The binder, a nanobody, covers a stretch of β-strands and neighbouring loops on a PilZ domain-containing protein from Myxococcia. This surface combines a hydrophobic patch with many arginines and several acidic side chains. All structures and binding effects described here come from computation, and none has been measured.

Target sequence: MPMAKKPDERRHFERIERRDTIKIKEYRYPERGRFQQARIIDLSAGGLQIETKRHFAEGTVLKIEMNFTGWQRYTPGFLKYFGTAAQRPLVVLAEVVRCLDQVPGHRYEVGVRFTGIDESHRRALVRFIRAEVLKR

Starting nanobody sequence: QVQLVESGGGLVQPGGSLRLSCAASGSDISDYRMGWYRQAPGEQRESVASMTRFGIIYYADSVKGRFTISRDNAKNTVALQMNSLKPEDTAVYYCHAYDFDFRRSEEYWGQGTQVTVSS

Residues are numbered sequentially along each chain, without an antibody numbering scheme. Each round mutates the working design, meaning the best nanobody so far.

## Round 1: F102P

F102P replaces a CDR3 phenylalanine that rests against the target's Phe13, Gly46 and Arg113. The variant looks like a better binder than the starting design in the prediction, and becomes the working design. Proline gives up Phe13 but keeps the other contacts and adds a backbone hydrogen bond to Arg113, while the binder's Arg53 no longer sits near the like-charged target Arg11. The rigid ring may hold the loop in a suitable shape.

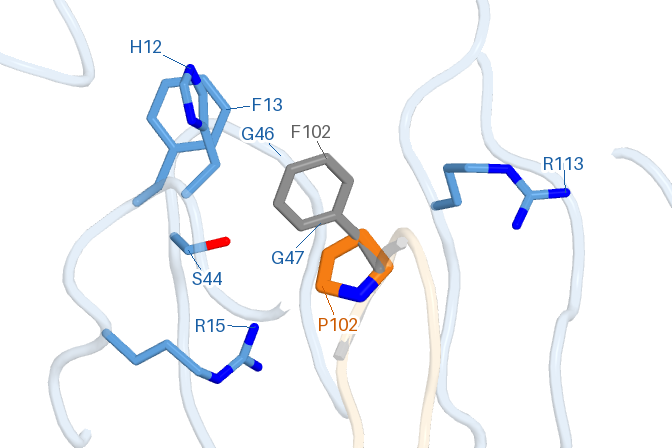
F102P near target Phe13, Gly46 and Arg113, with the old side chain gray, the new one orange and target residues blue. Dashes in these pictures mark polar contacts in a single prediction; a bond that most other predictions lack is treated as absent in the text.

## Round 2: S50T, Y98F and R103T

In CDR2, Ser50 grazes the target's Gln102; in CDR3, Tyr98 lies against target Arg98 and Leu100, and Arg103 against target His12. The S50T, Y98F and R103T variant shows poorer predicted binding and is set aside. Phe98 keeps the tyrosine's contacts and Thr50 remains peripheral, but Thr103 leaves His12 and the binder's Phe100 loses target Leu48. Reduced packing could explain the decline, though no single mutation can be blamed.

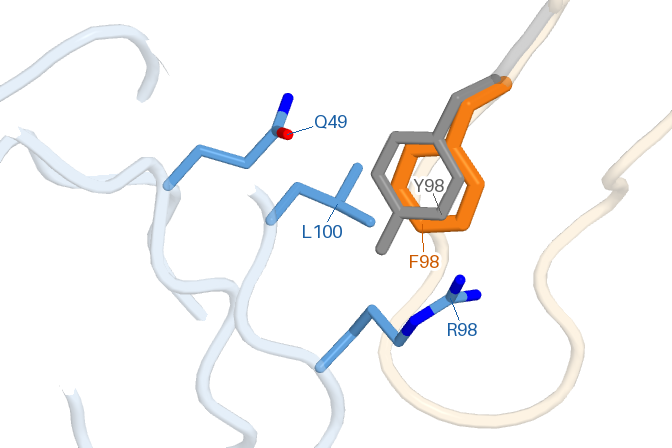
Y98F beside target Gln49, Arg98 and Leu100.

## Round 3: S50R, Y59W and R104Y

S50R, Y59W and R104Y alter marginal contacts: Ser50 brushes target Gln102, Tyr59 target Gln102 and Val103, and Arg104 target Glu9 and Arg10. With the working design as the baseline, they sharply lower predicted affinity. The variant cannot be placed reliably on the target. Larger side chains at positions 50 and 59 may not fit, but that is conjecture.

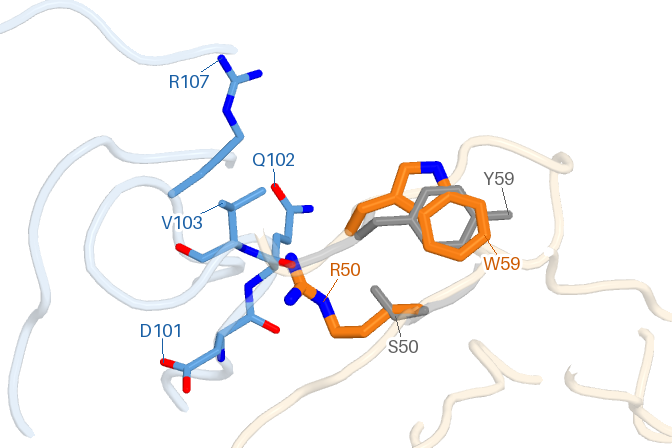
S50R and Y59W laid onto the earlier pose, near target Asp101, Gln102, Val103 and Arg107.

## Round 4: P102R

P102R replaces the proline that meets target Gly46 and Arg113. The modelled variant looks like a much worse binder than the working design, so proline stays. No dependable binding geometry emerges. Arginine probably suffers both from freeing the backbone and from bringing positive charge near target Arg113.

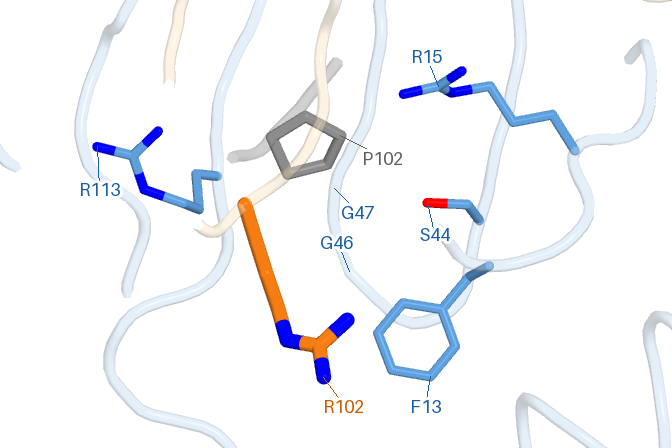
P102R near target Arg15, Gly46 and Arg113.

## Round 5: I56V, F100P and E107L

I56V shortens a CDR2 residue touching target Arg19, and E107L removes a CDR3 salt bridge to target Arg98. F100P replaces a CDR3 ring nestled among target Leu48, Gln49, Val97, Gly111 and Val112, in a residue whose backbone bonds to target Arg11. The variant shows far poorer computed binding and is dropped. Its position on the target is uncertain. Proline is unlikely to fill the phenylalanine's hydrophobic site, although the lost salt bridge may matter too.

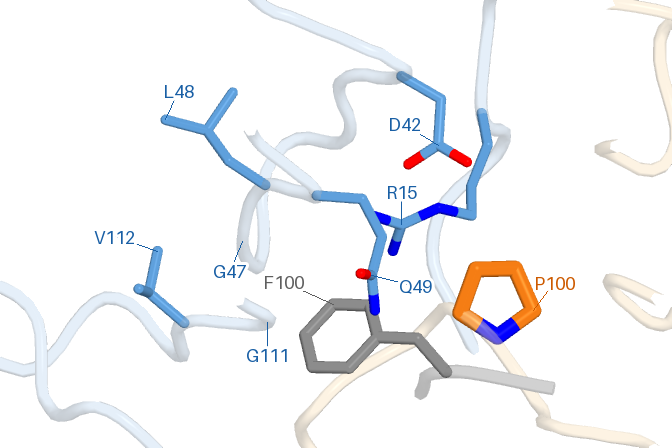
F100P among target Leu48, Gln49, Gly111 and Val112.

## Round 6: D101V

The binder's Asp101, in CDR3, forms a salt bridge with target Arg11. Against the working design, D101V lowers predicted affinity, and aspartate is retained. Valine finds no lasting partner, and the backbone hydrogen bonds from binder Phe100 to target Arg11 and from binder Pro102 to target Arg113 disappear. The charge pair seems to steady the surrounding loop in this design.

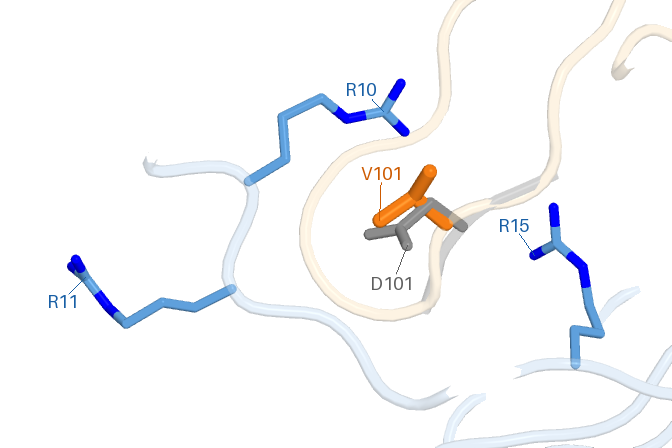
D101V near target Arg10, Arg11 and Arg15.

## Round 7: E107Q

E107Q neutralises the glutamate paired with target Arg98 while preserving its size. In the prediction, the variant looks like a far worse binder than the working design. Glutamine only skims target Arg98 and Leu100, and the binder's Asp99, Phe100 and Asp101 all lose their bonds to target Arg11. This isolated change suggests that the negative charge anchors CDR3 well beyond its own contact, so glutamate stays.

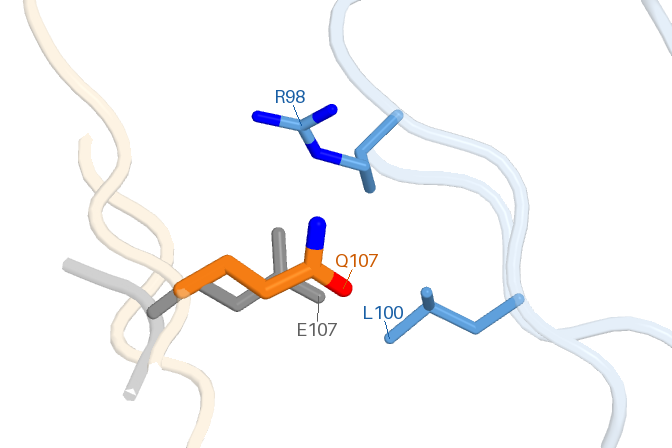
E107Q beside target Arg98 and Leu100.

## Round 8: I56T and Y59F

I56T puts a small polar residue where isoleucine meets target Arg19, and Y59F removes the hydroxyl from a ring that grazes target Gln102 and Val103. The variant shows essentially unchanged predicted binding and is not adopted. Thr56 has no stable contact, while Phe59 sits much as tyrosine does. Neither the isoleucine packing nor the hydroxyl appears essential.

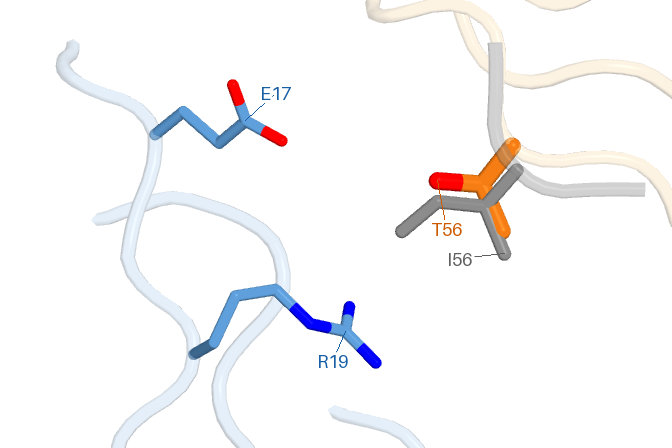
I56T near target Glu17 and Arg19.

## Round 9: R33Q and Y98K

Arg33, in CDR1, lies on target Leu100, forms a salt bridge with target Glu109 and hydrogen-bonds to the backbone of target Asp101. The binder's Tyr98 covers target Arg98 and Leu100. Relative to the working design, R33Q with Y98K greatly lowers computed affinity and is discarded. No trustworthy complex is obtained. Glutamine cannot keep the salt bridge and lysine would face an arginine, so either could be responsible.

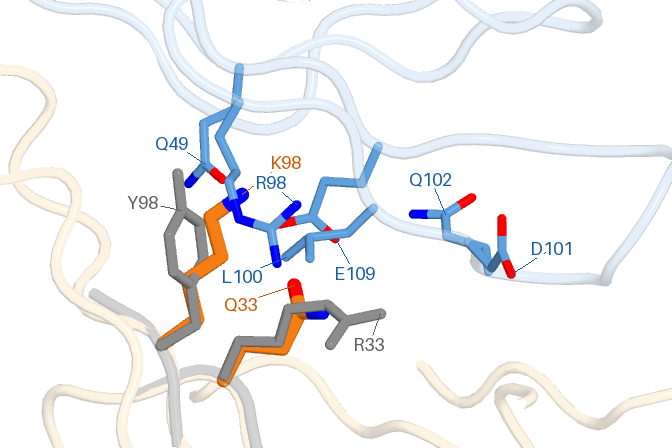
R33Q and Y98K laid onto the earlier pose, near target Arg98, Leu100, Asp101 and Glu109.

## Round 10: Y58F and D99E

Y58F alters a CDR2 tyrosine that hydrogen-bonds to target Glu51 and leans on target Gln102. D99E lengthens a CDR3 aspartate paired with target Arg10 and Arg11. The modelled variant looks like a worse binder than the working design, which stands. Phe58 keeps Gln102 but cannot bond to Glu51, Glu99 has no steady partner, and binder Phe100 and Asp101 lose their bonds to target Arg11. These polar losses probably contribute, in unknown proportions.

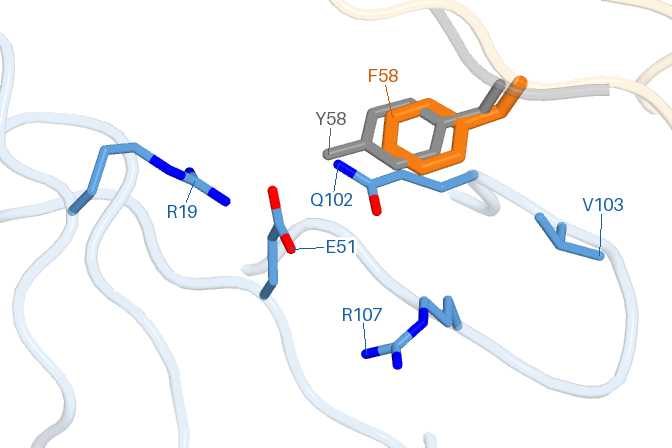
Y58F near target Glu51, Gln102 and Val103.

## Round 11: T52N and I57T

T52N and I57T both lie in CDR2, where Thr52 just reaches target Glu109 and Ile57 makes no lasting contact. The variant shows better predicted binding and becomes the working design. Asn52 only brushes target Ile41, and Thr57 remains unengaged. However, binder Arg53 gains a salt bridge to target Asp42 and binder Phe54 settles against Ile41, while binder Ile56 loosens from target Arg19. The benefit may therefore be indirect, through a repositioned loop.

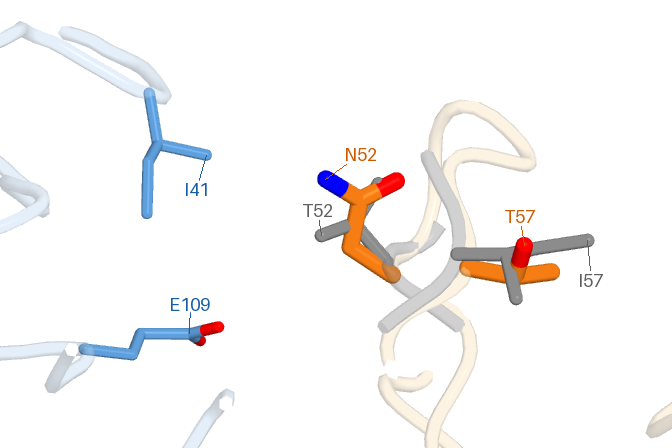
T52N and I57T with target Ile41 and Glu109.

## Round 12: N52L, D99T and R104L

The binder's Asn52 grazes target Ile41, Asp99 now pairs with target Arg10 and Arg15, and Arg104 skims target Asp8 and Arg10. Compared with the working design, N52L, D99T and R104L together lower predicted affinity and are not kept. Leu52 does pack against Ile41, but Thr99 and Leu104 make no stable contacts. Binder Ser47, Arg53 and Phe54 also lose packing with target Asp101, Arg15 and Asp42, respectively. The scattered losses appear to outweigh the local gain.

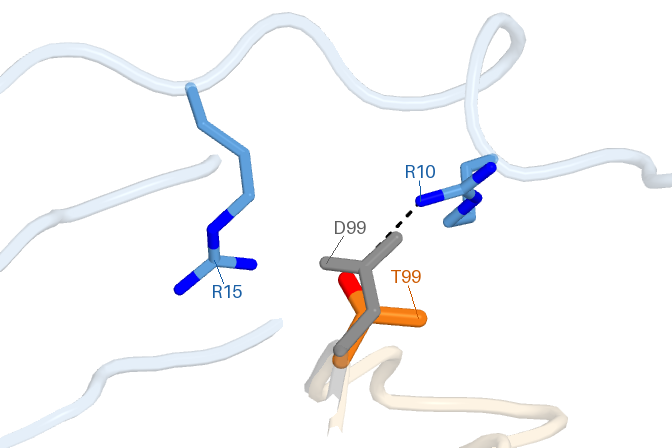
D99T near target Arg10 and Arg15.

## Round 13: I56R

I56R replaces an isoleucine that now only just reaches target Arg19. The variant looks like a much worse binder than the working design in the model, and is set aside. Arg56 forms a salt bridge with target Glu17 but also lies against the like-charged Arg19, and binder Glu106 loses a salt bridge to target Arg10. These mixed changes do not readily explain so large a decline.

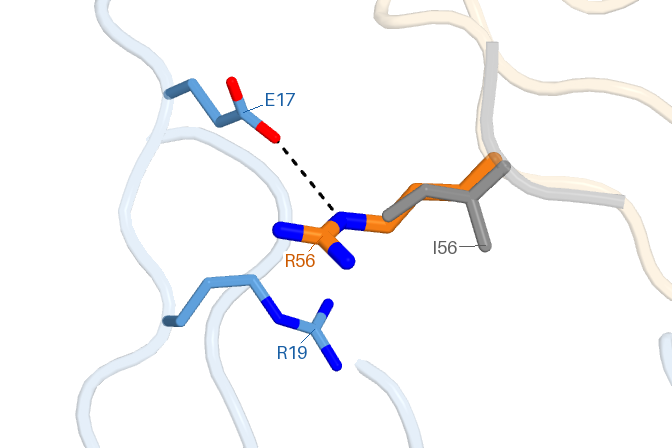
I56R with target Glu17 and Arg19.

## Round 14: R53T, I56Q and E107Y

R53T removes an arginine that pairs with target Asp42 and lies against target Arg15. I56Q alters the light contact with target Arg19, and E107Y removes the partner of target Arg98. The variant shows far poorer predicted binding, leaving the working design unchanged. Its binding mode is unresolved. Given round 7, losing Glu107 could be sufficient.

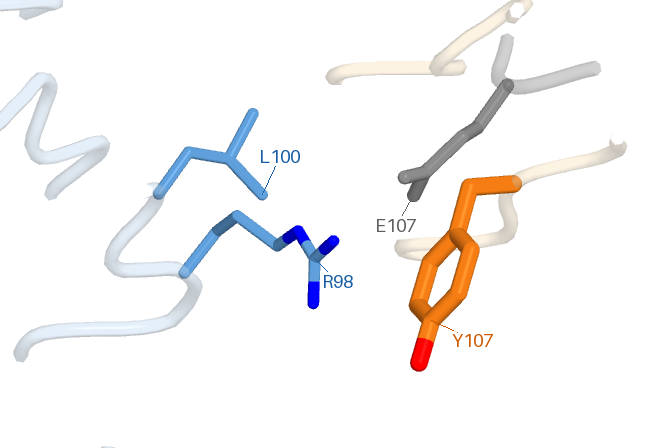
E107Y beside target Arg98 and Leu100.

## Round 15: F54Y, I56R and D99K

F54Y adds a hydroxyl to a CDR2 ring resting on target Glu17, Ile41 and Asp42. I56R again replaces the residue skimming target Arg19, and D99K reverses the charge paired with target Arg10 and Arg15. With the working design as the baseline, the combination raises predicted affinity and is carried forward.

Tyr54 keeps the ring's packing and hydrogen-bonds to Asp42, Arg56 makes the same contacts as in round 13, and Lys99 has no steady partner. Binder Arg53 leaves both Asp42 and the like-charged Arg15, which now packs against binder Phe100. The new hydrogen bond and reduced repulsion may help, but neither is isolated. The effect of Arg56 seems to depend on its context, and the Asp99 salt bridges are dispensable here.

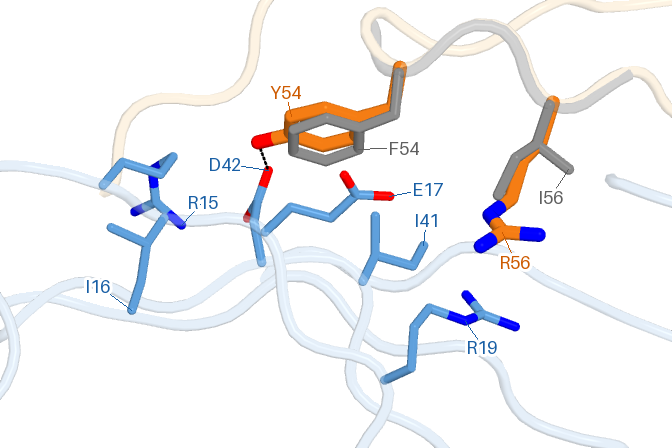
F54Y and I56R near target Glu17, Arg19, Ile41 and Asp42.

## Round 16: R56Q and Y98R

R56Q removes the arginine contacting target Glu17 and Arg19, and Y98R replaces the ring over target Arg98 and Leu100. The modelled variant looks like a far worse binder than the working design and is dropped. It adopts no reliable position. A positive charge facing target Arg98 is a plausible cause, as in round 9, although the Glu17 salt bridge is also forfeited.

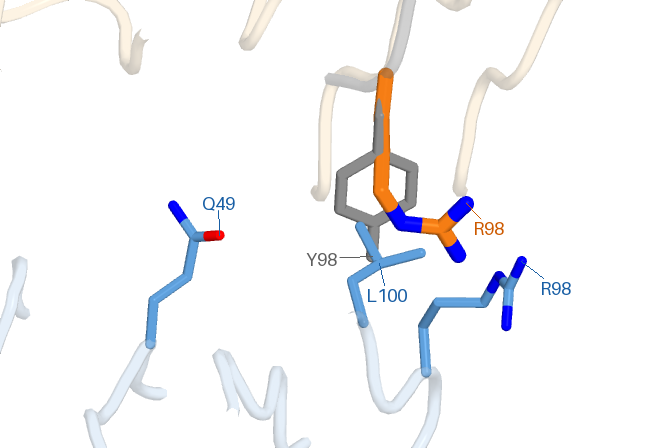
Y98R laid onto the earlier pose, beside target Gln49, Arg98 and Leu100.

## Round 17: R56P, Y58F and D101H

R56P replaces the partner of target Glu17, Y58F removes the hydroxyl bonded to target Glu51, and D101H changes a binder aspartate that now lacks a steady contact. The variant shows much poorer computed binding and is not retained. The complex is too uncertain to interpret. Proline might distort CDR2, compounding the loss of its polar contacts.

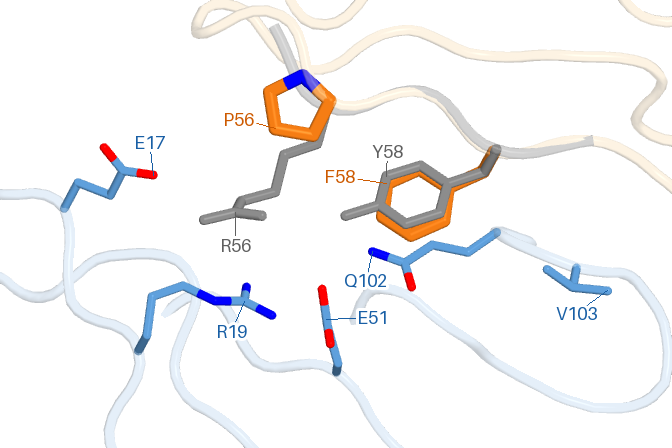
Y58F and R56P laid onto the earlier pose, near target Glu17, Arg19, Glu51 and Gln102.

## Round 18: Y58D and Y98D

Y58D and Y98D put aspartates in place of the tyrosines that meet target Glu51 and Gln102, and target Arg98 and Leu100, respectively. Against the working design, they greatly lower predicted affinity and are set aside. Asp58 forms a salt bridge with target Arg107, and Asp98 with target Arg98. Yet the Glu51 hydrogen bond disappears, binder Glu107 loses Arg98, and framework Ser47 and Ala60 lose packing with target Asp101 and Pro104. The new charge pairs seem to displace more useful interactions.

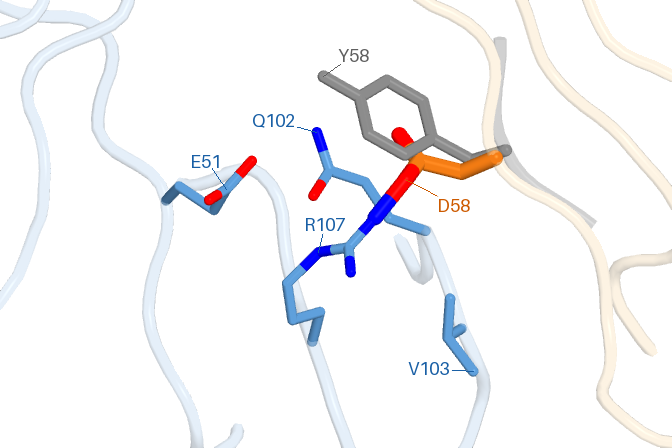
Y58D near target Glu51, Gln102 and Arg107.

## The resulting design and the target's preferences

The best design overall comes from round 15 and carries T52N, F54Y, I56R, I57T, D99K and F102P. It is predicted to bind far better than the starting nanobody, with a confidently modelled interface.

Final nanobody sequence: QVQLVESGGGLVQPGGSLRLSCAASGSDISDYRMGWYRQAPGEQRESVASMNRYGRTYYADSVKGRFTISRDNAKNTVALQMNSLKPEDTAVYYCHAYKFDPRRSEEYWGQGTQVTVSS

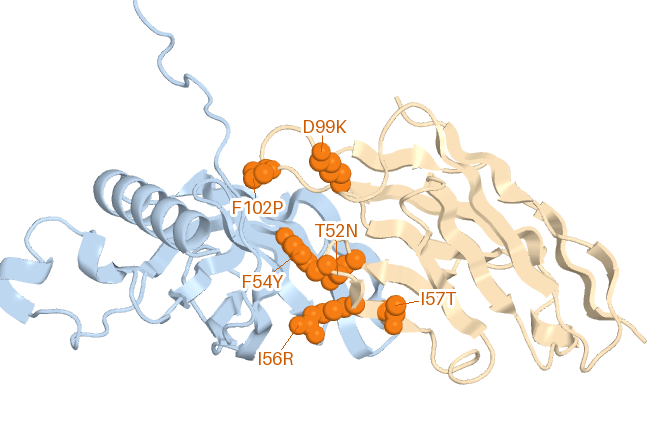
The final complex, with the target pale blue, the binder pale orange and side chains that differ from the start as orange spheres.

The predictions most clearly favor an acidic residue at binder position 107, opposite target Arg98, and proline at 102, against target Gly46 and Arg113; both are supported by single mutations. Contacts and combined mutations also favor Phe100 in the patch around target Leu48, Val97 and Val112, Tyr98 over target Leu100, Arg33 opposite target Glu109, and Tyr58 bonded to target Glu51. Near target Ile41 and Asp42, they favor a CDR2 with Asn52, Thr57 and a hydrogen-bonding aromatic residue at 54, though these gains cannot be separated. Arg56 is favored only alongside Tyr54 and Lys99.

The predictions argue against neutralising binder Glu107, placing arginine at 102 or valine at 101, and, less directly, against charged replacements for Tyr98 or added bulk at 50 and 59. On this arginine-rich surface, a new salt bridge does not by itself improve predicted binding, and the favored designs preserve the aromatic packing and the charge pairs that appear to position the loops.